# Fitting a nanobody to a BlaI/MecI/CopY family regulator

The surface our nanobody covers is a patchwork of helix, strand and loop, where hydrophobic side chains and exposed backbone lie between charged residues. It belongs to a BlaI/MecI/CopY family transcriptional regulator from Congzhengia.

Here is the target: MAQNQEISGAELTVMKALWQGNCPMKVQDVCDALSGSKWKYKTVATLLLRLEEKGAVICQKDGRTNCYTPVLDKEEYTKAQTKNFVQKLYNGSAKALAVSLFQSDDMTKDDIEEIRRLFDL

And here is the starting nanobody: QVQLVESGGGLVQAGGSLRLSCAASRRNLGPFIIAWFRQAPGKEREFVAKINWNDGSTTYGDSVKGRFTISRDNAEYLVYLQMDSLKPEDTAVYYCAAGSALSTSSSVRNFPYWGQGTQVTVSS

Here is the predicted structure of the unmutated complex.
């Protein structure tokens, strides 16, 4: 995949707001959803324009106002990014990633037992 | 806001050929993948072919490789599906779909925009 076809971290933050929100969303609606990030209106508008240029969102006019709807599906994007991560850092081994996750300091015994029950292990 | 209209469906004899067209309402297709799917009665929609509008790269479903060709006309904002060596099992409603070029998935989930479909019937 070409480098200019990737979503930046800032752009992904905006995408997450769109995936969680009631689309179509105005720029201000996205800003309100990101109030904890304290990004200014112009910054959010710029990120939405970049996302539109990349095909992640589509812009529709509601009167004089630009409204945005995601085109990029969250589940499909997440699967693709996980696959790329496994390929680059774990030599394509999903097993190696799973082992690494279970050995993580963030994984409790309760978490591991819950996963065992989900998968009948 | 991406409106898609298919045309070119019809009845054709086995071994024959047919060309489908998909007209898109949007003028900037650069960040989009345009795809063809098909649905036979009682079955789920099956991926047929897709084209990245910007670089022209193509992907085909296994059942149609070597028989079907997807192409585009940049100036007229059209996507074609040339179907050669048609078989009765190619009988289906054919749909044009559009989705983000940021995903290489051929899953129906990657395509939020769909046309109404055009019937292709291949007789023995």
């Amino acid at each position: 995949m070409a480098q200019n076809q990737e979503i930046s971290g800032a752009e992904l933050t905006v995408m997450k707001a769109l995936w969680q929100g009631n689309c179509p969303m105005k720029v201000q609606d996205v800003c309100d959803a990101l109030s904890g990030s304290k990004w200014k209106y112009k910054t959010v508008a710029t990120l939405l324009l970049r996302l539109e240029e990349k095909g992640a969102v589509i812009c529709q006019k509601d009167g004089r106002t630009n409204c945005y709807t995601p085109v990029l599906d969250k589940e499909e994007y997440t699967k693709a990014q996980t696959k790329n991560f496994v390929q680059k850092l774990y030599n394509g081994s999903a097993k190696a990633l799973a082992v690494s996750l279970f050995q993580s300091d963030d994984m409790t015994k309760d978490d591991i037992e819950e996963i065992r029950r989900l998968f009948d292990l | 806001q991406v409106q898609l209209v298919e045309s070119g469906g019809g009845l054709v004899q086995a071994g024959g050929s047919l060309r489908l067209s998909c007209a898109a309402s949007r003028r900037n297709l650069g960040p989009f993948i345009i795809a063809w799917f098909r649905q036979a009665p009682g079955k789920e929609r099956e991926f047929v072919a897709k084209i990245n509008w910007n670089d022209g790269s193509t992907t085909y479903g296994d059942s149609v490789k070597g028989r079907f060709t997807i192409s585009r006309d940049n100036a007229e904002y059209l996507v074609y599906l040339q179907m050669d060596s048609l078989k009765p099992e190619d009988t289906a409603v054919y749909y044009c779909a559009a989705g983000s070029a940021l995903s290489t998935s051929s899953s129906v989930r990657n395509f939020p925009y769909w046309g109404q479909g055009t019937q292709v019937t291949v007789s023995s």

We number each chain sequentially, without an antibody numbering scheme. Every structure and binding outcome we discuss is a prediction, with no measurement behind it.

At the start, the nanobody's CDR1 meets the target around Glu52, Gly55 and Ile58. Its CDR3 lies over target Val71 and Leu72 and reaches an acidic stretch just beyond. Each design is made from the running best, initially this starting nanobody, and compared with it.

## F32Y and S100A

We begin by adding a hydroxyl in CDR1 and removing one in CDR3. Phe32 only grazes target Val71, while Ser100 hydrogen-bonds to the backbone of target Gly55 and rests against Val71 and Leu72.

Computed binding goes down sharply, and no reliable pose emerges. Alanine cannot make the serine's side-chain hydrogen bond, which may matter, but the tyrosine could also be responsible.

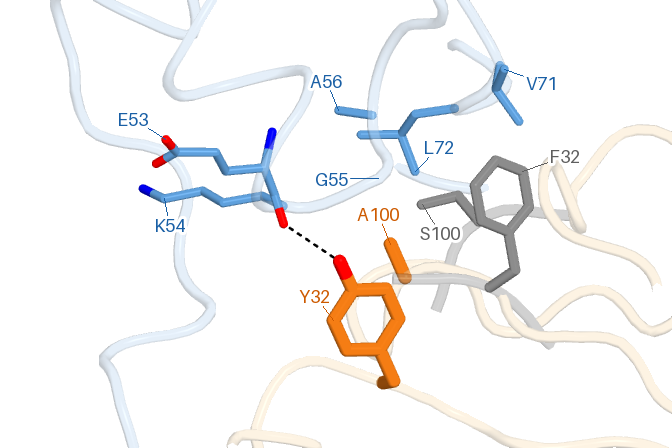
S100A and F32Y near target Gly55, Val71 and Leu72, with old side chains gray, new ones orange and target residues blue. Only one of the repeated predictions is pictured each time, with dashes for its possible hydrogen bonds; only those that persist from model to model count as bonds in the text.

## S105V and R109S

Now look at the acidic stretch. Nanobody Ser105 hydrogen-bonds to target Glu76, and nanobody Arg109 forms salt bridges with target Asp73 and Glu75.

This design scores far below the running best and cannot be placed with confidence. Valine has no hydroxyl and serine no charge, so both polar attachments are probably lost.

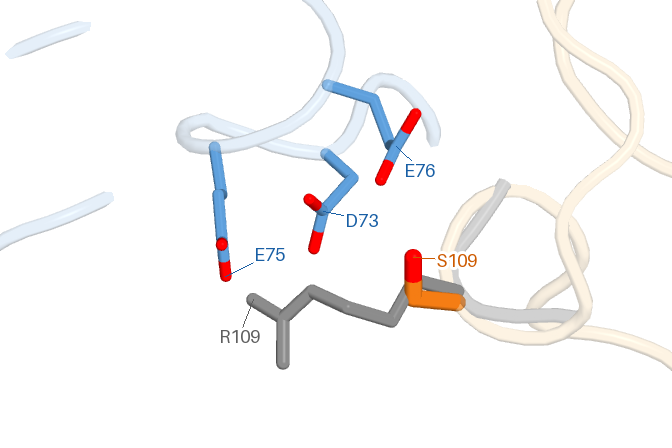
R109S, overlaid on the earlier pose, beside target Asp73, Glu75 and Glu76.

## R26V and Y113H

In CDR1, Arg26 pairs its charge with target Glu52 and leans on Ile58. In CDR3, Tyr113 lies against target Val71.

Predicted affinity falls steeply, leaving the binding geometry uncertain. Valine cannot keep the salt bridge, and histidine offers a smaller, more polar ring to a hydrophobic partner. Either could account for the drop.

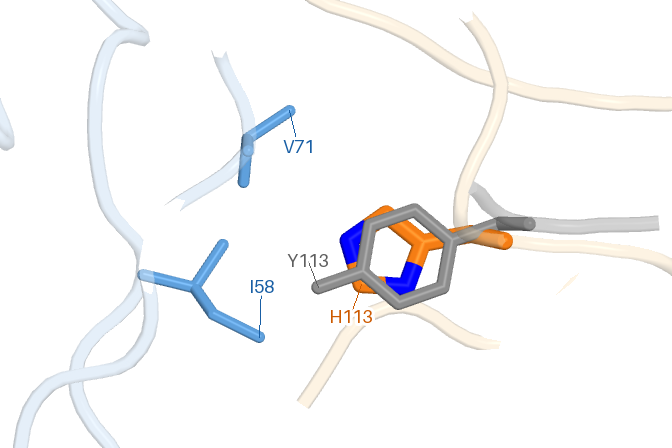
Y113H with target Ile58 and Val71.

## S105H and R109Y

Here rings replace Ser105, the hydrogen-bond partner of target Glu76, and Arg109, which bridges to target Asp73 and Glu75.

Predicted binding is greatly reduced, with no dependable pose to inspect. Both rings can form hydrogen bonds, so polarity alone seems insufficient; charge or fit may be what is missing.

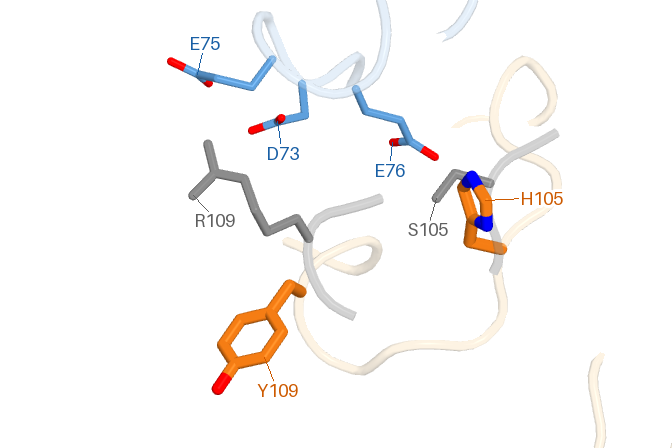
R109Y and S105H alongside target Asp73, Glu75 and Glu76.

## P31D and L102Q

Pro31 in CDR1 sits against target Lys54 and Gly55. Leu102 in CDR3 nestles among target Gln5, Ile7, Lys54, Ala56 and Leu72.

The pair scores far below the running best, and its placement is unresolved. An amide in the leucine's largely nonpolar surroundings is plausibly costly, as is a charge pressed against the target where the proline sits.

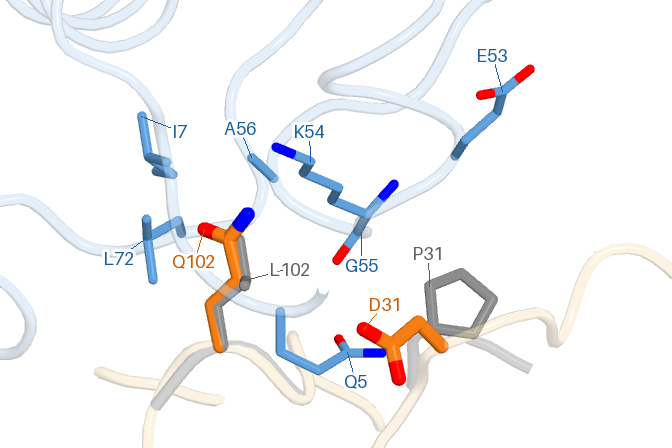
L102Q and P31D, superimposed on the earlier pose, with target Ile7, Lys54, Gly55, Ala56 and Leu72.

## R109V and Y113W

Suppose we exchange Arg109, with its salt bridges to the target's acidic stretch, for valine, and enlarge Tyr113 where it meets target Val71.

Computed binding goes down a long way. No trustworthy pose tells us whether the missing charge or the bulkier ring does more harm.

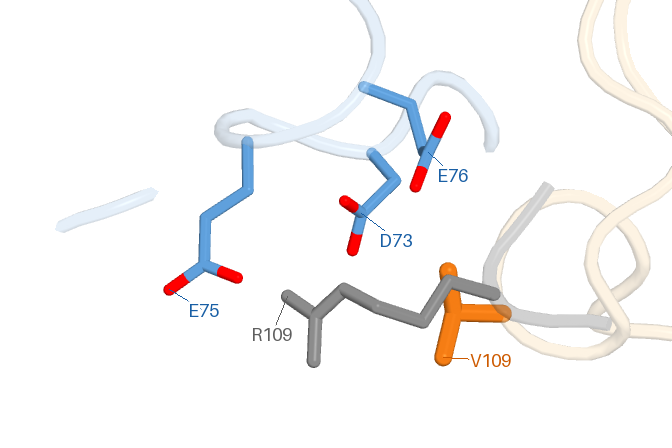
R109V near target Asp73, Glu75 and Glu76.

## P31Y and S100V

Both substitutions add bulk around target Gly55, which nanobody Pro31 touches and nanobody Ser100 holds by a hydrogen bond to its backbone.

Predicted affinity falls heavily, and the complex has no convincing arrangement. Crowding close to the target's backbone is a reasonable guess, along with loss of the serine hydroxyl.

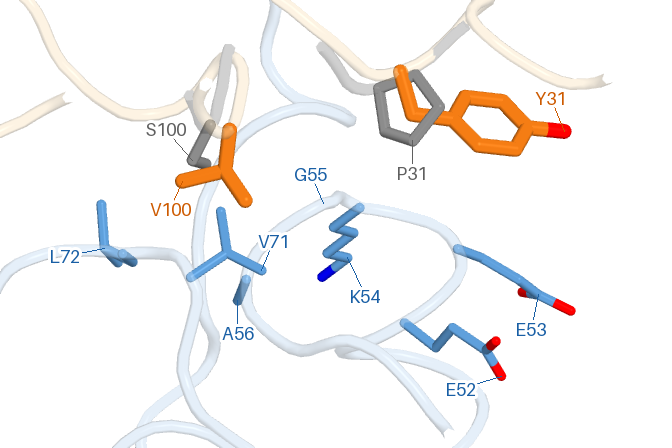
P31Y and S100V, laid over the earlier pose, with target Lys54, Gly55, Val71 and Leu72.

## P31D and S105N

Aspartate again replaces Pro31 beside target Lys54 and Gly55. This time it comes with asparagine in place of Ser105, which bonds to target Glu76.

The result scores far below the running best, without a reliable pose. You might expect aspartate to suit a nearby lysine, but target Glu52 and Glu53 precede that lysine and could repel it. The asparagine's share remains unknown.

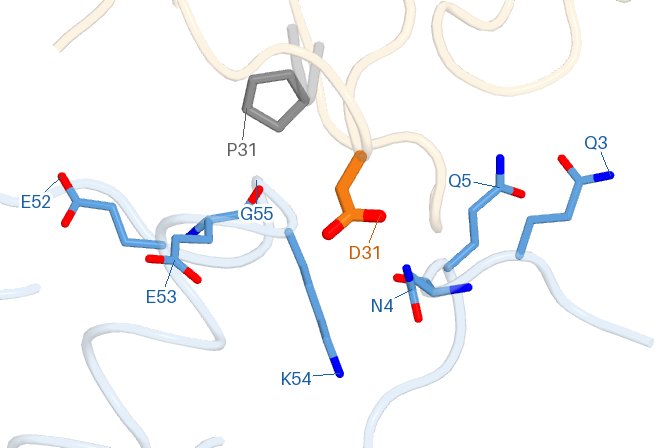
P31D with target Gln5, Glu52, Glu53, Lys54 and Gly55.

## S107H and Y113T

Within CDR3, Ser107 just brushes target Glu76, whereas Tyr113 rests on target Val71.

Predicted binding is much reduced, and we have no firm view of the new contacts. Threonine may be too short to stand in for the ring, although the histidine could contribute. The starting nanobody is still the running best.

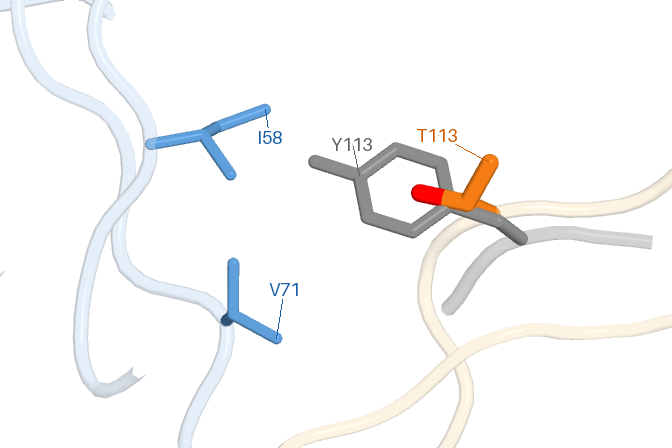
Y113T beside target Ile58 and Val71.

## R26Y and N54R

Next, tyrosine replaces Arg26, which forms a salt bridge with target Glu52 and touches Ile58. Arginine replaces Asn54, a CDR2 residue with no consistent target contact.

Predicted affinity rises, and both substitutions enter the running best. Tyr26 hydrogen-bonds to target Glu52 and the backbone of Cys59 while lying against Ile58. Nanobody Arg54 only skims target Glu53. Elsewhere, nanobody Arg27 gains a salt bridge to target Glu52 and contact with Cys59, and nanobody Pro31 reaches target Glu53.

Tyrosine seems to suit this mixed polar and nonpolar spot, with its neighbour taking over the charge pairing, though we cannot credit either substitution alone.

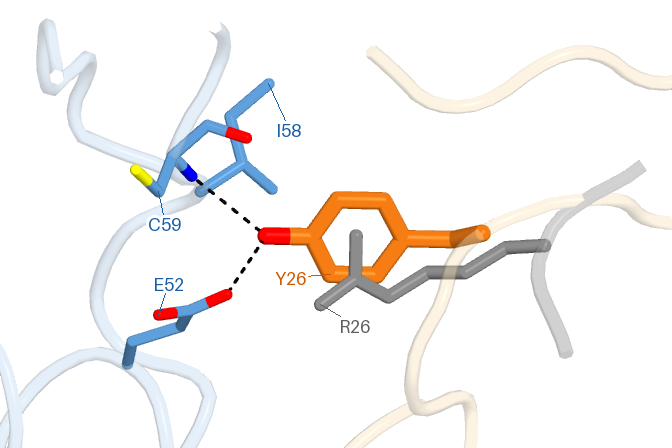
R26Y with target Glu52, Ile58 and Cys59.

## Y26I and P31E

From this new base, we change Tyr26, which engages target Glu52, Ile58 and Cys59, and Pro31, which covers target Glu53, Lys54 and Gly55.

Computed binding goes down sharply. Ile26 makes no lasting contact, and nanobody Arg27 leaves target Cys59. Glu31 still touches target Lys54 and Gly55. New contacts appear, including nanobody Val2 against target Ile58, but apparently do not offset the lost tyrosine interactions or an acid placed near the target's glutamates.

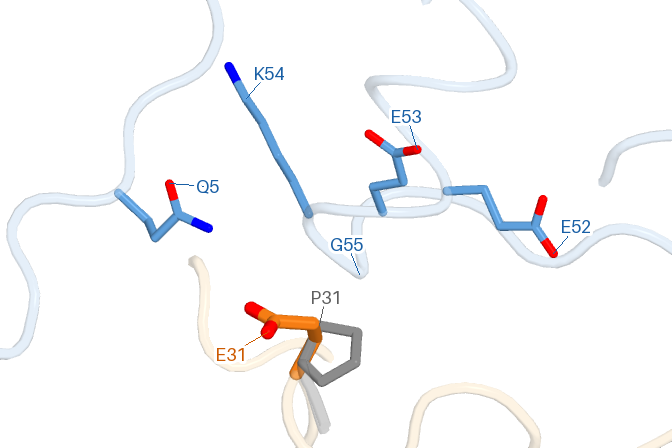
P31E near target Glu52, Glu53, Lys54 and Gly55.

## A101S and S105Y

Back in CDR3, Ala101 has no regular partner on the target, and Ser105 hydrogen-bonds to target Glu76.

This design scores below the running best. Ser101 grazes target Lys54, while Tyr105 settles against target Ala80 and makes no bond to Glu76. The large ring may fit this edge less well, but the added serine could matter too.

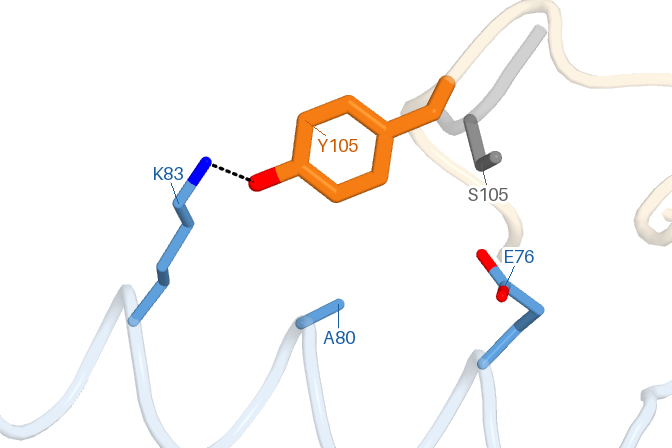
S105Y with target Glu76, Ala80 and Lys83.

## P31A and R54G

What happens if we trim Pro31, lying across target Glu53, Lys54 and Gly55, together with Arg54, which only brushes target Glu53?

Predicted binding is essentially unchanged, and neither substitution is kept. Ala31 retains contact with target Lys54, and Gly54 has no steady partner. Nanobody Asn28 gains a hydrogen bond to the backbone of target Glu52, as nanobody Arg27 loses target Cys59. Neither Pro31 nor Arg54 looks indispensable, although opposing effects could be cancelling.

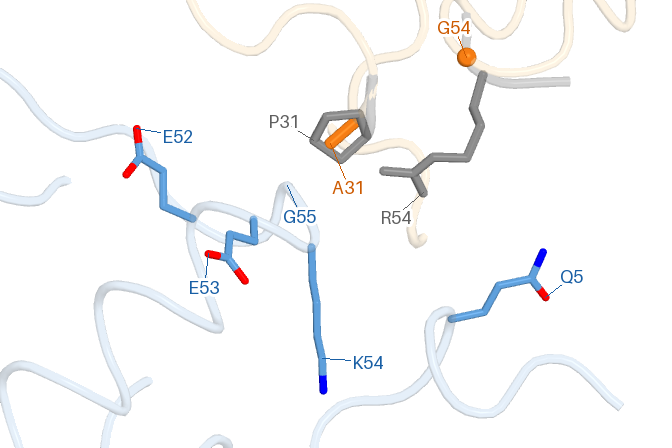
P31A and R54G alongside target Glu52, Glu53, Lys54 and Gly55.

## S107F and Y113G

Here one CDR3 position gains a ring and another gives one up. Ser107 lightly touches target Glu76, and Tyr113, in the running best, covers target Ile58 and Val71.

Predicted affinity falls. Phe107 still only skims target Glu76, and Gly113 makes no stable contact. The likely cost is uncovering hydrophobic target surface with little in return.

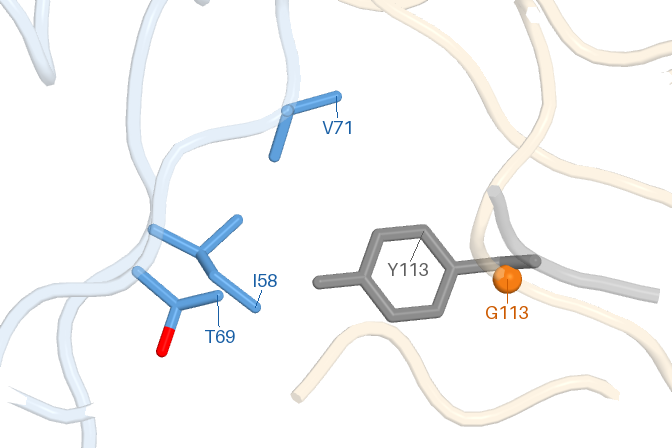
Y113G with target Ile58, Thr69 and Val71.

## G99H and P112G

These CDR3 positions both face target Val71, Gly99 making glancing contact and Pro112 sitting against it.

Predicted binding is strongly reduced. His99 engages that valine no better, and Gly112 loses it. Nanobody Ser100 also slips off target Leu72, and nanobody Ser105 loses its bond to target Glu76. Glycine and proline strongly influence backbone shape, so these wider losses suggest a disturbed loop.

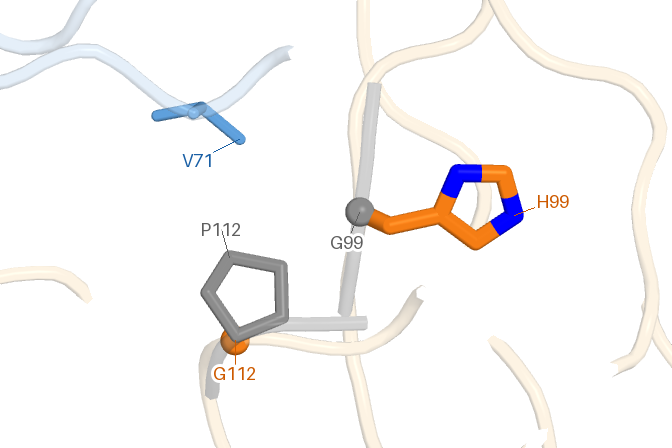
P112G and G99H around target Val71.

## P31G and S103L

Now glycine replaces Pro31 over target Glu53, Lys54 and Gly55. Leucine replaces Ser103, a CDR3 residue just within reach of target Leu72 and Glu76.

Computed binding goes up, and we carry both substitutions forward. Leu103 fits against target Leu72, Glu76 and Tyr77, while Gly31 merely grazes the proline's former partners. Nanobody Phe32 now meets target Gly55, nanobody Arg54 hydrogen-bonds to the backbone of target Glu53, and nanobody Leu102 adds target Glu6.

Notice that nanobody Arg27 gives up target Glu52 and Cys59, and nanobody Ser105 loses its hydrogen bond. Extra hydrophobic burial, a resettled CDR1, or both may outweigh those losses.

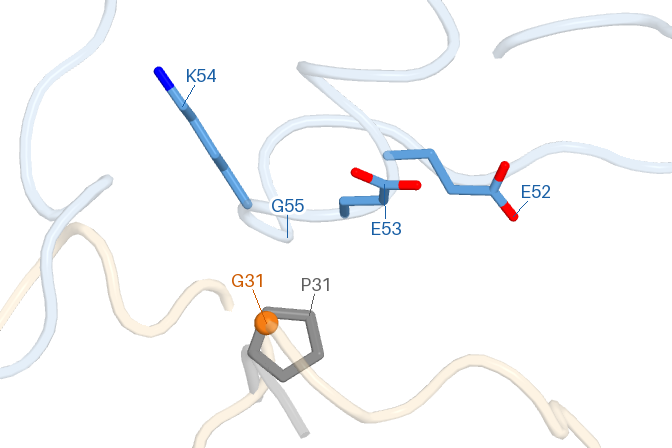
P31G beside target Glu52, Glu53, Lys54 and Gly55.

## Y26M and R109D

Nanobody Tyr26 still bonds to target Glu52 and Cys59 and rests on Ile58. Nanobody Arg109 now forms its salt bridge with target Glu76, close to the like charge of target Lys79.

The design scores below the running best and is set aside. Met26 hardly reaches target Ile58, and Asp109 puts a negative charge against target Glu76. Nanobody Phe32 and Pro112 lose target Gly55 and Val71, respectively. Missing hydrogen bonds and charge repulsion are both plausible causes.

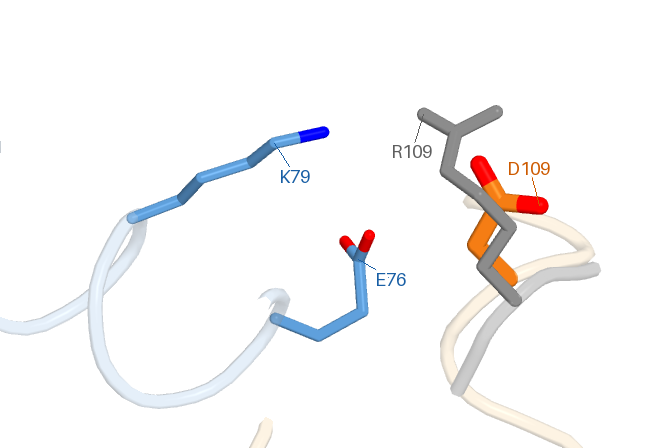
R109D with target Glu76 and Lys79.

## R26Y, P31G, N54R and S103L together

The overall best design carries these four substitutions. It scores far above the start in predicted binding, and its interface is modelled with confidence.

Its sequence is: QVQLVESGGGLVQAGGSLRLSCAASYRNLGGFIIAWFRQAPGKEREFVAKINWRDGSTTYGDSVKGRFTISRDNAEYLVYLQMDSLKPEDTAVYYCAAGSALLTSSSVRNFPYWGQGTQVTVSS

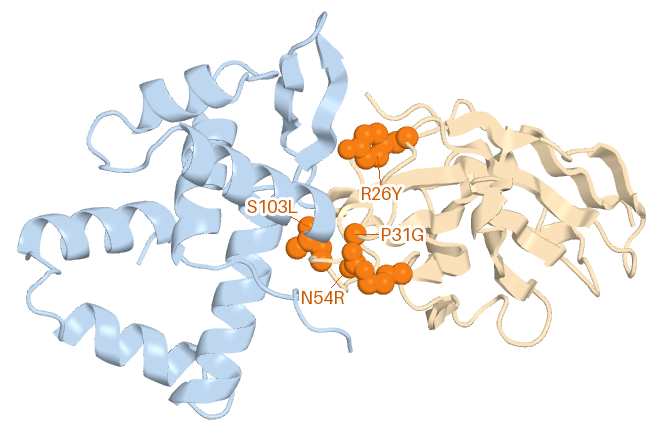
The whole final complex, with the target pale blue, the nanobody pale orange and side chains that differ from the start as orange spheres.

So what does this target want? Because the substitutions come in pairs, our reading of any single position is an inference.

The predictions favor hydrophobic cover at the centre. Nanobody Leu102 and Leu103 flank target Leu72, with the first reaching target Ile7 and Ala56 and the second target Tyr77. Nanobody Phe32, Pro112 and Tyr113 gather on target Val71. Beside them, a small hydrogen-bonding side chain, nanobody Ser100, suits the backbone of target Gly55.

At the edges, they favor matched polar groups. Tyrosine at nanobody position 26 offers a ring to target Ile58 and hydrogen bonds to Glu52 and Cys59, with nanobody Asn28 also bonding to that glutamate. Arginine at nanobody position 109 complements the acidic stretch around target Glu76. Nanobody position 31 does best small and uncharged, as glycine, alanine or proline. The case for nanobody Arg54 is weaker, since a design without it scores about the same.

As for what to avoid in the nanobody, the predictions weigh against acidic or bulky residues at 31, purely nonpolar ones at 26 or 100, a polar one at 102, and loss of the positive charge at 109. Every design replacing Ser105, Pro112 or Tyr113 also scores lower, although the best design manages without the Ser105 hydrogen bond.